How does an antibody grip a surface that is greasy in the middle and charged at its edges? Our target, a CopG-family ribbon-helix-helix protein from Gammaproteobacteria, posed that problem. Its site ran along a helical stretch, from charged residues through a hydrophobic patch to a run of lysines beside a short loop.

The target sequence: MNRMSVSLSPEMEKLIEETSKRDGITKSEVIRKAFALLQISETEKKKGRAIGIIHEDQHNHEMKVVGKIVGL

The starting antibody Fv, heavy chain (HC) and light chain (LC): VH: QVQLQQSGPEDVKPGASVKISCKASGYSSSFDFLDFNWVKQSPGKGLEWLAHIWVLINPNYNPSLKSRATLTVDKSSSTVYLELRSLTSEDSSVYYCARDDTETDELGMQYWGQGTTVTVSS VL: DIVMTQTPSSLPVSLGDQASISCRSSQSLVDSNGDSLLEWYLQKPGQSPKLLIYKASDRASGVPDRFSGSGSGTDFTLKISRVEAEDLGIYYCFQDYNLPLTFGAGTKLELK

In silico complex, binder last:
């Protein structure tokens, strides 16, 4: 296991802490989820795809794309 | 060496449920970074893609499953499960798990389990 | 759903022959990178499928160079320059362009 030191901005620290509290998970698990999203983005870009923001109707499960995340 | 080890054969009756396991080993990255596919092969027929899951993200299912399937993950054992409910004779098949090699630029399902035979008989 | 049509369904050959298998998709498989998201798999008797080709023409690691894939968009071909006994089995094309992901019906490569 390799270690790396990074400087976190106050807003990054706040986001990690609030996510950890809200979801009942460790700060380490919050970070792993962030890097899992990065991994998905990297893999899907090789297939010409991107991460989308969707709205899902809970009754019929139809999905509408309302945005695309760029810059990941 | 990357391996996918599936659970053994199942012989069940119509209307029952089955839960098939796929245990991953030999990968170098975190289990949280892996993805898995399930693929069905009916006797004398071709391959059908059933489902895909990134370990940390909700799965995508083939509509042909008609909401009878659930993928779950046990991170402590590096295992993904496919549960099939309300089985009929048409579900008698070999079920494969497969995963992409996310550590290289190669695309496609590079690693496959040995398959799990499910037999549904009255 | 994207329908993948393979021809022929059965291809009898003699060892040493050149073999050619066709796959046609009902929609273009070209992604925003300009790559066609088409894969070829071989399933030998009693074995799990094995990846041969990705992005229509790129050989997977460990696949002999007698296998070549070609085509773009909707029409794809897998060629085997000199068939060997270990090449016998069922070949499937597969699209990873849109959900649900779909296979062709397969082409059985068998001895005459």
């Amino acid at each position: 296991m390799n270690r790396m030191s990074v400087s976190l901005s106050p807003e990054m620290e706040k986001l990690i802490e609030e996510t950890s509290k809200r979801d009942g998970i460790t700060k380490s698990e919050v970070i792993r989820k962030a890097f899992a999203l990065l991994q998905i983005s990297e893999t899907e870009k090789k297939k010409g795809r991107a991460i989308g923001i969707i709205h899902e109707d809970q009754h019929n499960h139809e999905m509408k794309v309302v945005g695309k995340i760029v810059g990941l | 060496q990357v391996q996918l080890q599936q659970s053994g054969p199942e012989d069940v009756k119509p209307g029952a449920s089955v839960k098939i396991s796929c245990k991953a080993s030999g990968y170098s990255s975190s289990f949280d970074f892996l993805d898995f596919n399930w693929v069905k092969q009916s006797p004398g027929k071709g391959l059908e893609w059933l489902a895909h899951i990134w370990v940390l993200i909700n799965p995508n299912y083939n509509p042909s499953l008609k909401s009878r399937a659930t993928l779950t993950v046990d991170k402590s054992s590096s295992t993904v499960y496919l549960e099939l409910r309300s089985l009929t004779s048409e579900d008698s098949s070999v079920y494969y798990c497969a995963r992409d090699d996310t550590e290289t630029d190669e695309l496609g399902m590079q690693y496959w389990g040995q398959g799990t035979t499910v037999t549904v008989s009255s | 759903d994207i329908v993948m049509t393979q021809t022929p369904s059965s291809l009898p050959v003699s060892l040493g022959d050149q073999a050619s298998i066709s796959c046609r998709s009902s929609q273009s498989l070209v992604d925003s990178n300009g790559d066609s998201l088409l894969e070829w798999y071989l399933q030998k008797p009693g074995q799990s499928p094995k990846l041969l080709i990705y992005k229509a023409s790129d050989r997977a690691s460990g696949v002999p160079d007698r296998f070549s894939g070609s085509g773009s968009g909707t029409d794809f071909t897998l060629k085997i320059s000199r068939v060997e006994a270990e090449d016998l089995g069922i070949y499937y094309c597969f699209q990873d362009y849109n959900l649900p992901l779909t296979f062709g019906a397969g082409t059985k490569l068998e001895l005459k």

All structures here were predicted, and every verdict on binding was computed from their interfaces rather than measured. Antibody residues are tagged HC or LC and numbered sequentially along each chain; untagged residues belong to the target. Each variant was built on, and compared with, the best design so far, which we'll call the baseline.

We began in CDR-H2 with HC I57V, which ranked better and became the baseline. The isoleucine had packed against Ile40, whereas the valine, a carbon shorter, only grazed it, and HC Leu56 lost its packing on Ala36. These thinner contacts did not explain the gain.

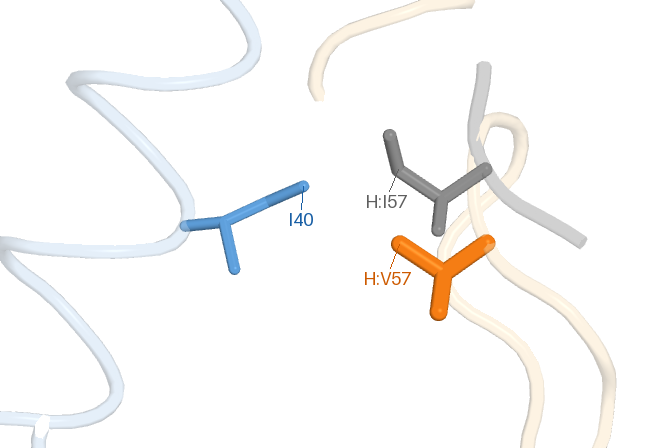
HC I57V beside Ile40, with the old side chain in gray, the new one in orange and the target in blue. Only one of the repeated predictions is pictured each time, with dashes for its possible hydrogen bonds; some don't hold up in repeat predictions, and the text doesn't count them.

HC D100E/LC D31N was predicted to boost binding, and both mutations were kept. In CDR-H3, the longer glutamate preserved the aspartate's salt bridge to Lys47. In CDR-L1, the asparagine still packed on Lys47 and Gly48, but its hydrogen bond moved from the backbone of Gly48 to that of Lys47. An amide can donate to a backbone carbonyl, as a carboxylate cannot, which may have helped, though neither mutation was tested alone. Meanwhile, LC Asp96 lost its salt bridge to Arg49.

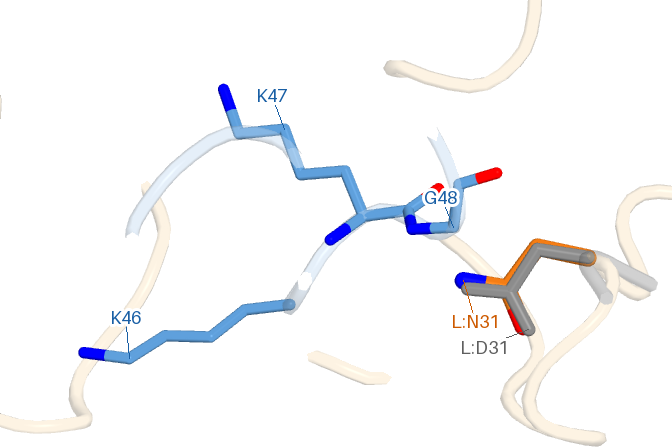
LC D31N with Lys46, Lys47 and Gly48.

HC F33L/T104L ranked worse and was dropped. In CDR-H1, leucine covered the same residues as phenylalanine: Phe35, Ala36 and Gln39. In CDR-H3, the other leucine merely brushed Lys46, where the threonine had made a backbone hydrogen bond, and HC Thr102 lost its backbone bond to Gln39. Either mutation could have been responsible.

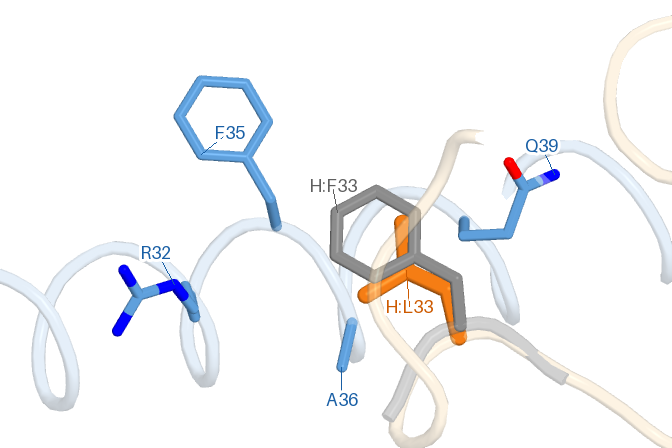
HC F33L with Arg32, Phe35, Ala36 and Gln39.

With HC T102Q, the ranking hardly moved, so the baseline stood. This CDR-H3 threonine had packed on Gln39 and made a backbone hydrogen bond to it. The longer glutamine hydrogen-bonded to both Gln39 and Thr43, apparently an even trade.

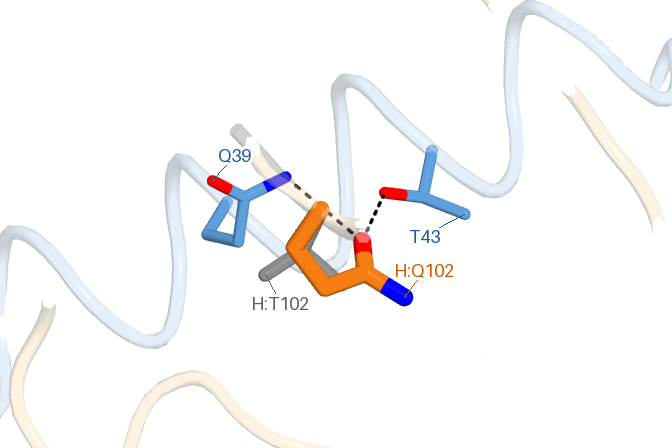
HC T102Q with Gln39 and Thr43.

HC W54E was predicted to diminish binding and was discarded. The CDR-H2 tryptophan had lain against Ile40 and Thr43 while hydrogen-bonding to Glu44. Glutamate gave all that up and put a negative charge near Glu44, so both lost packing and repulsion probably contributed. Backbone hydrogen bonds from HC Thr102 to Gln39 and from LC Asp96 to Arg49 also disappeared.

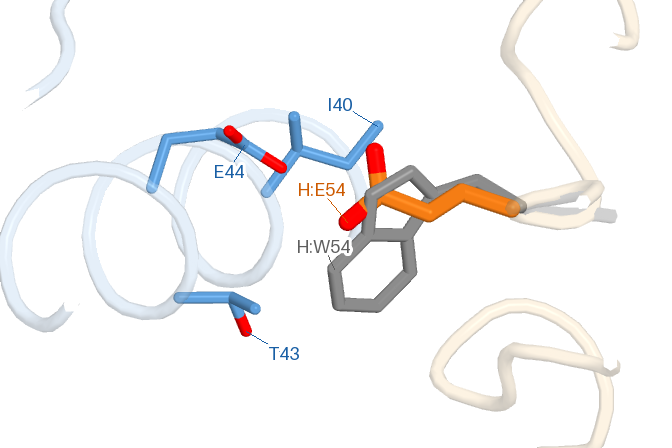
HC W54E with Ile40, Thr43 and Glu44.

LC D35V, in CDR-L1, ranked about level and was not kept. The aspartate had only skimmed Lys46, and valine made no lasting contact. An acid at the fringe of a lysine, it seemed, contributed little.

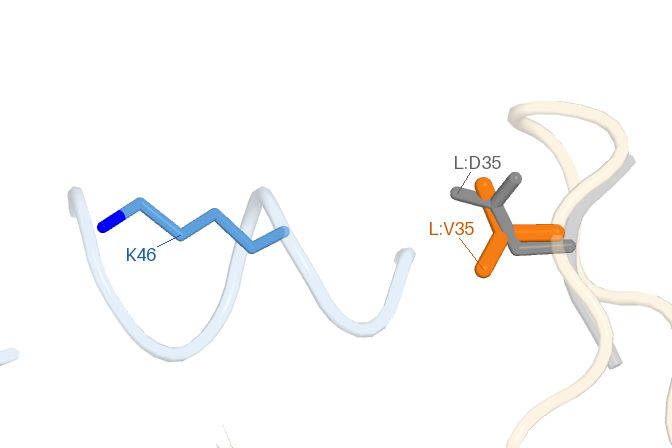
LC D35V near Lys46.

HC L107A/LC Y97F ranked worse, leaving the baseline in place. The CDR-H3 leucine had packed on Lys46 and Lys47, and alanine scarcely reached Lys47. Remember that a lysine's charge sits at the end of a hydrocarbon stalk, a good partner for leucine. In CDR-L3, tyrosine and phenylalanine alike only grazed Arg49. HC Asp105 lost its salt bridge to Lys46, while HC Glu106 gained a backbone hydrogen bond there and LC Asp96 regained its bridge to Arg49. The missing leucine was the likelier cause, but it was not isolated.

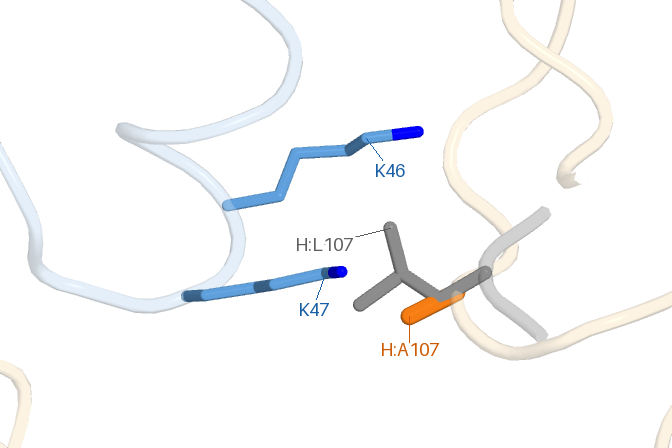
HC L107A with Lys46 and Lys47.

Predicted binding was essentially unchanged by HC D32T/L56Y, and we left the pair behind. In CDR-H1, threonine swapped the aspartate's glancing contacts with Lys33 and Ala36 for equally faint ones with Arg32 and Ala36. In CDR-H2, tyrosine packed on Lys33 and Ala36, which leucine had only brushed, and hydrogen-bonded to Glu29. The bridge from LC Asp96 to Arg49 appeared here too. A busier interface, then, did not guarantee a better rank.

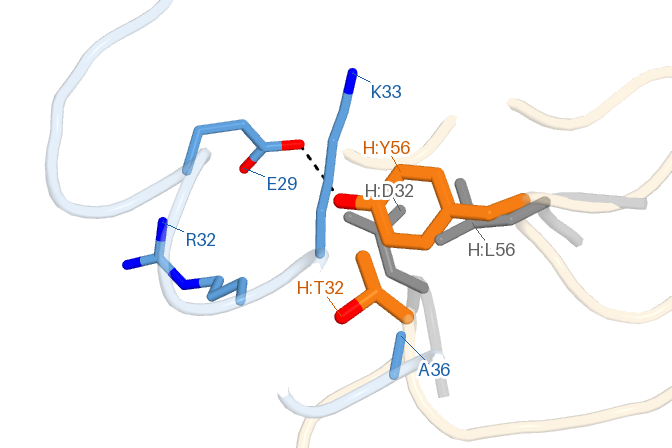
HC D32T/L56Y with Glu29, Arg32, Lys33 and Ala36.

HC D101P ranked better and gave us a new baseline. Neither residue at this CDR-H3 position held a steady contact with the target, and the backbone hydrogen bonds from HC Thr102 to Gln39 and HC Thr104 to Lys46 were lost. The contacts therefore offered no explanation. Proline restricts the backbone, so it may have favored a useful loop shape.

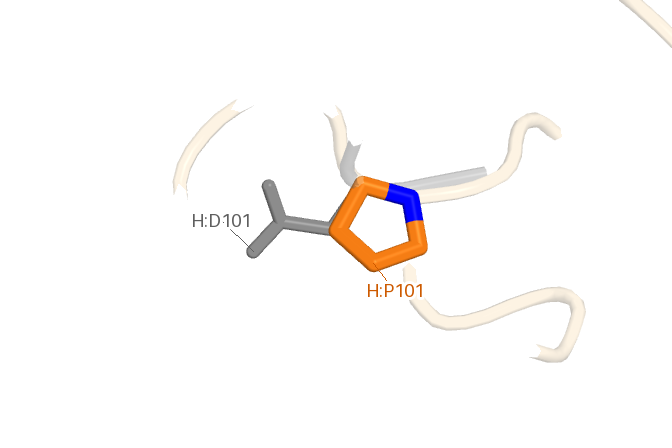
HC D101P, with no target residue close enough to be drawn.

HC N60T made no real difference to the ranking and was set aside. Both of these small polar residues in CDR-H2 lacked any regular contact with the target.

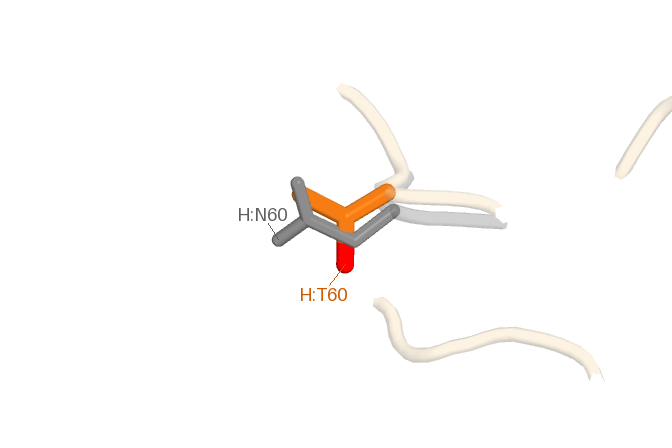
HC N60T, with no target residue near enough to show.

HC W54L ranked worse, so the tryptophan stayed. Leucine kept the packing on Ile40 but lost Thr43 and Glu44, hydrogen bond included. New packing by HC Leu56 on Ala36 and Ile40 did not compensate. Taken with the glutamate variant, this suggested that hydrophobicity alone was insufficient, and that the position benefited from the indole's broad face and its NH donor.

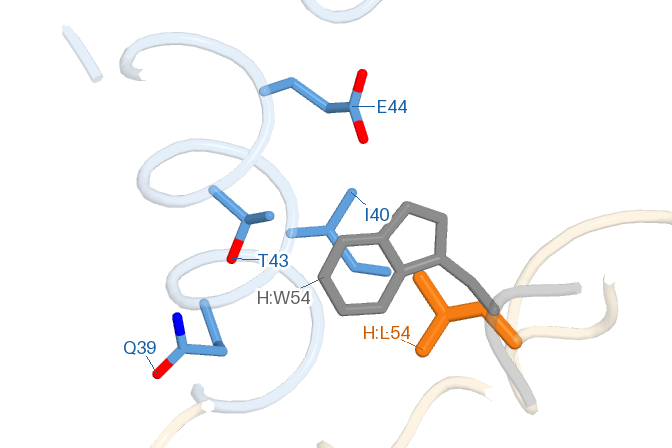
HC W54L with Gln39, Ile40, Thr43 and Glu44.

HC F33A/LC S32M was predicted to boost binding, and both mutations entered the baseline. Alanine retained the phenylalanine's packing on Ala36 and Gln39 but let go of Phe35. In CDR-L1, methionine just grazed Gly48, where serine had hydrogen-bonded to the backbone. Elsewhere, HC Ser30 now packed on Arg32, and framework HC Lys75 came near the like-charged Lys33. Perhaps removing the ring let CDR-H1 settle closer to the helix, but the credit could not be divided between the mutations.

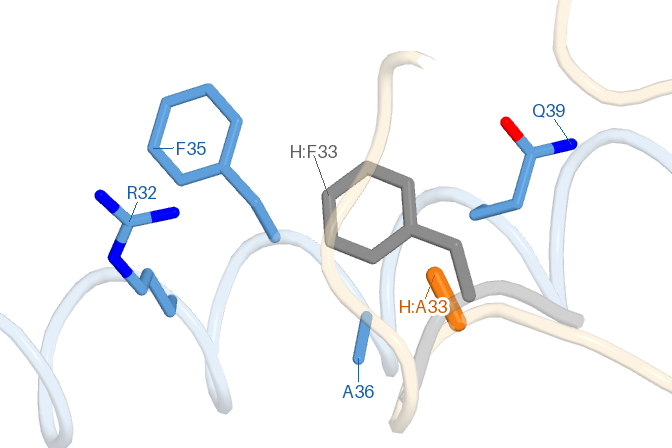
HC F33A with Arg32, Phe35, Ala36 and Gln39.

For LC N33A, the prediction was diminished binding, and the asparagine was retained. Its hydrogen bond from CDR-L1 to the backbone of Lys45 vanished, and alanine made no stable contact in return. Since nothing else was mutated, that bond was the probable reason.

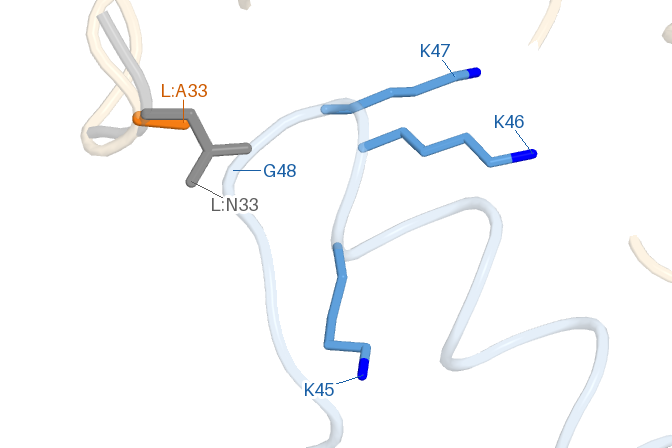
LC N33A with Lys45, Lys46, Lys47 and Gly48.

HC A33L ranked far worse and was rejected. Leucine added Phe35 to the alanine's contacts with Ala36 and Gln39, HC Leu56 picked up Ala36, and HC Lys75 moved away from Lys33. All that sounded helpful, yet HC Trp54 lost its packing on Glu44. Both variants with leucine here had now fallen behind, one against phenylalanine and one against alanine. Its branched shape may have fitted the helix poorly and unsettled neighboring contacts.

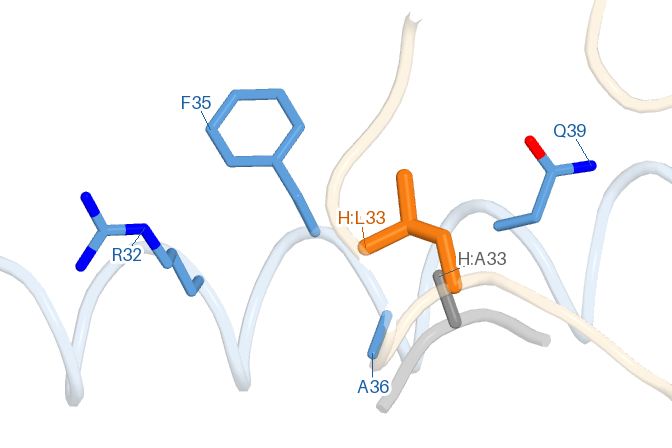
HC A33L with Arg32, Phe35, Ala36 and Gln39.

HC S30N left predicted binding much as it was, and the baseline held. Like the serine, this CDR-H1 asparagine packed on Arg32, and it added a hydrogen bond to that residue's backbone. The new bond may only have repaid the cost of shedding water.

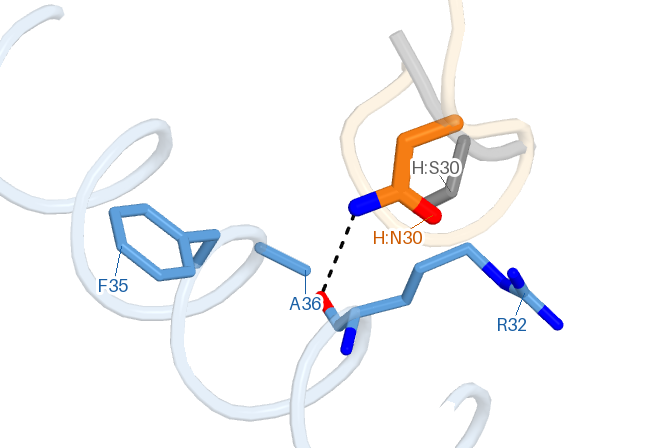
HC S30N with Arg32, Phe35 and Ala36.

HC D105V/LC D96H ranked worse and was not carried forward. In CDR-H3, valine made only slight contact with Lys46, losing the aspartate's backbone hydrogen bond, although HC Thr104 regained one. In CDR-L3, histidine still packed on Lys47 but replaced a salt bridge with a hydrogen bond. Removing two acids beside these lysines plausibly weakened the attraction, though their separate effects were unknown.

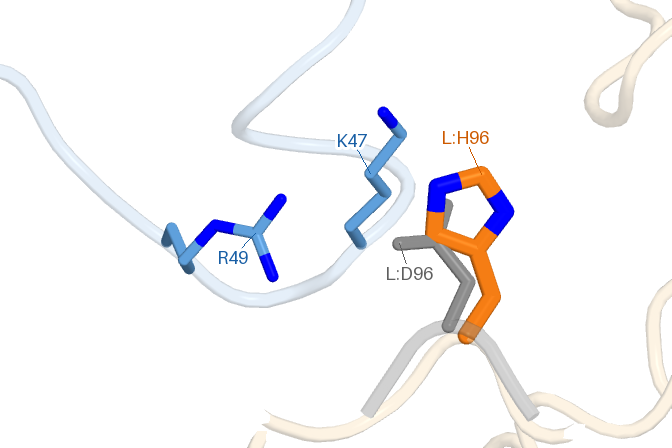
LC D96H with Lys47 and Arg49.

The best design overall carried HC F33A/I57V/D100E/D101P and LC D31N/S32M. It ranked far better than the start, with a moderately confident predicted interface.

Its sequence: VH: QVQLQQSGPEDVKPGASVKISCKASGYSSSFDALDFNWVKQSPGKGLEWLAHIWVLVNPNYNPSLKSRATLTVDKSSSTVYLELRSLTSEDSSVYYCAREPTETDELGMQYWGQGTTVTVSS VL: DIVMTQTPSSLPVSLGDQASISCRSSQSLVNMNGDSLLEWYLQKPGQSPKLLIYKASDRASGVPDRFSGSGSGTDFTLKISRVEAEDLGIYYCFQDYNLPLTFGAGTKLELK

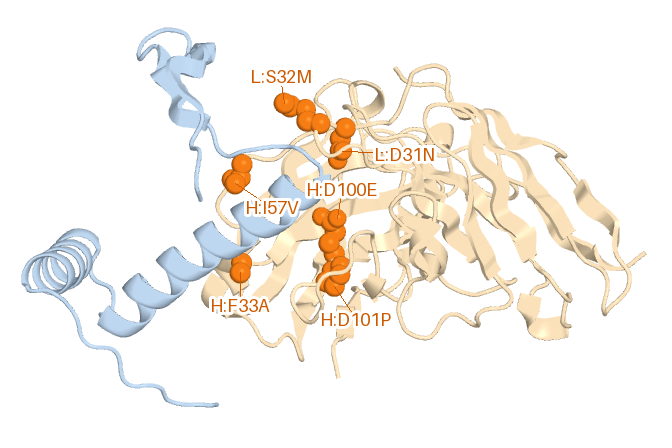
The final complex, with the target in pale blue, the antibody in pale orange and the mutated side chains as orange spheres.

So what did this target want? At the lysine-rich end, the predictions favored surrounding Lys47 with acids at HC 100 and LC 96 and with leucines at HC 107 and LC 37, while HC Asp105 engaged Lys46. Asparagines at LC 31 and LC 33 supplied hydrogen bonds to the backbone of Lys47 and Lys45. Of these positions, only LC 33 was tested alone.

Along the helix, the predictions favored tryptophan at HC 54, spanning Ile40, Thr43 and Glu44, and alanine over leucine at HC 33, facing Ala36 and Gln39. Valine at HC 57 and proline at HC 101 helped without adding contacts. Salt bridges from HC Asp32 to Lys33 and from HC Lys75 to Glu29 completed the final model.

The predictions argued against an acid or a smaller hydrophobe at HC 54, leucine at HC 33, and stripping polar or packing partners from the lysines. Extra contacts at the margins brought no clear predicted gain.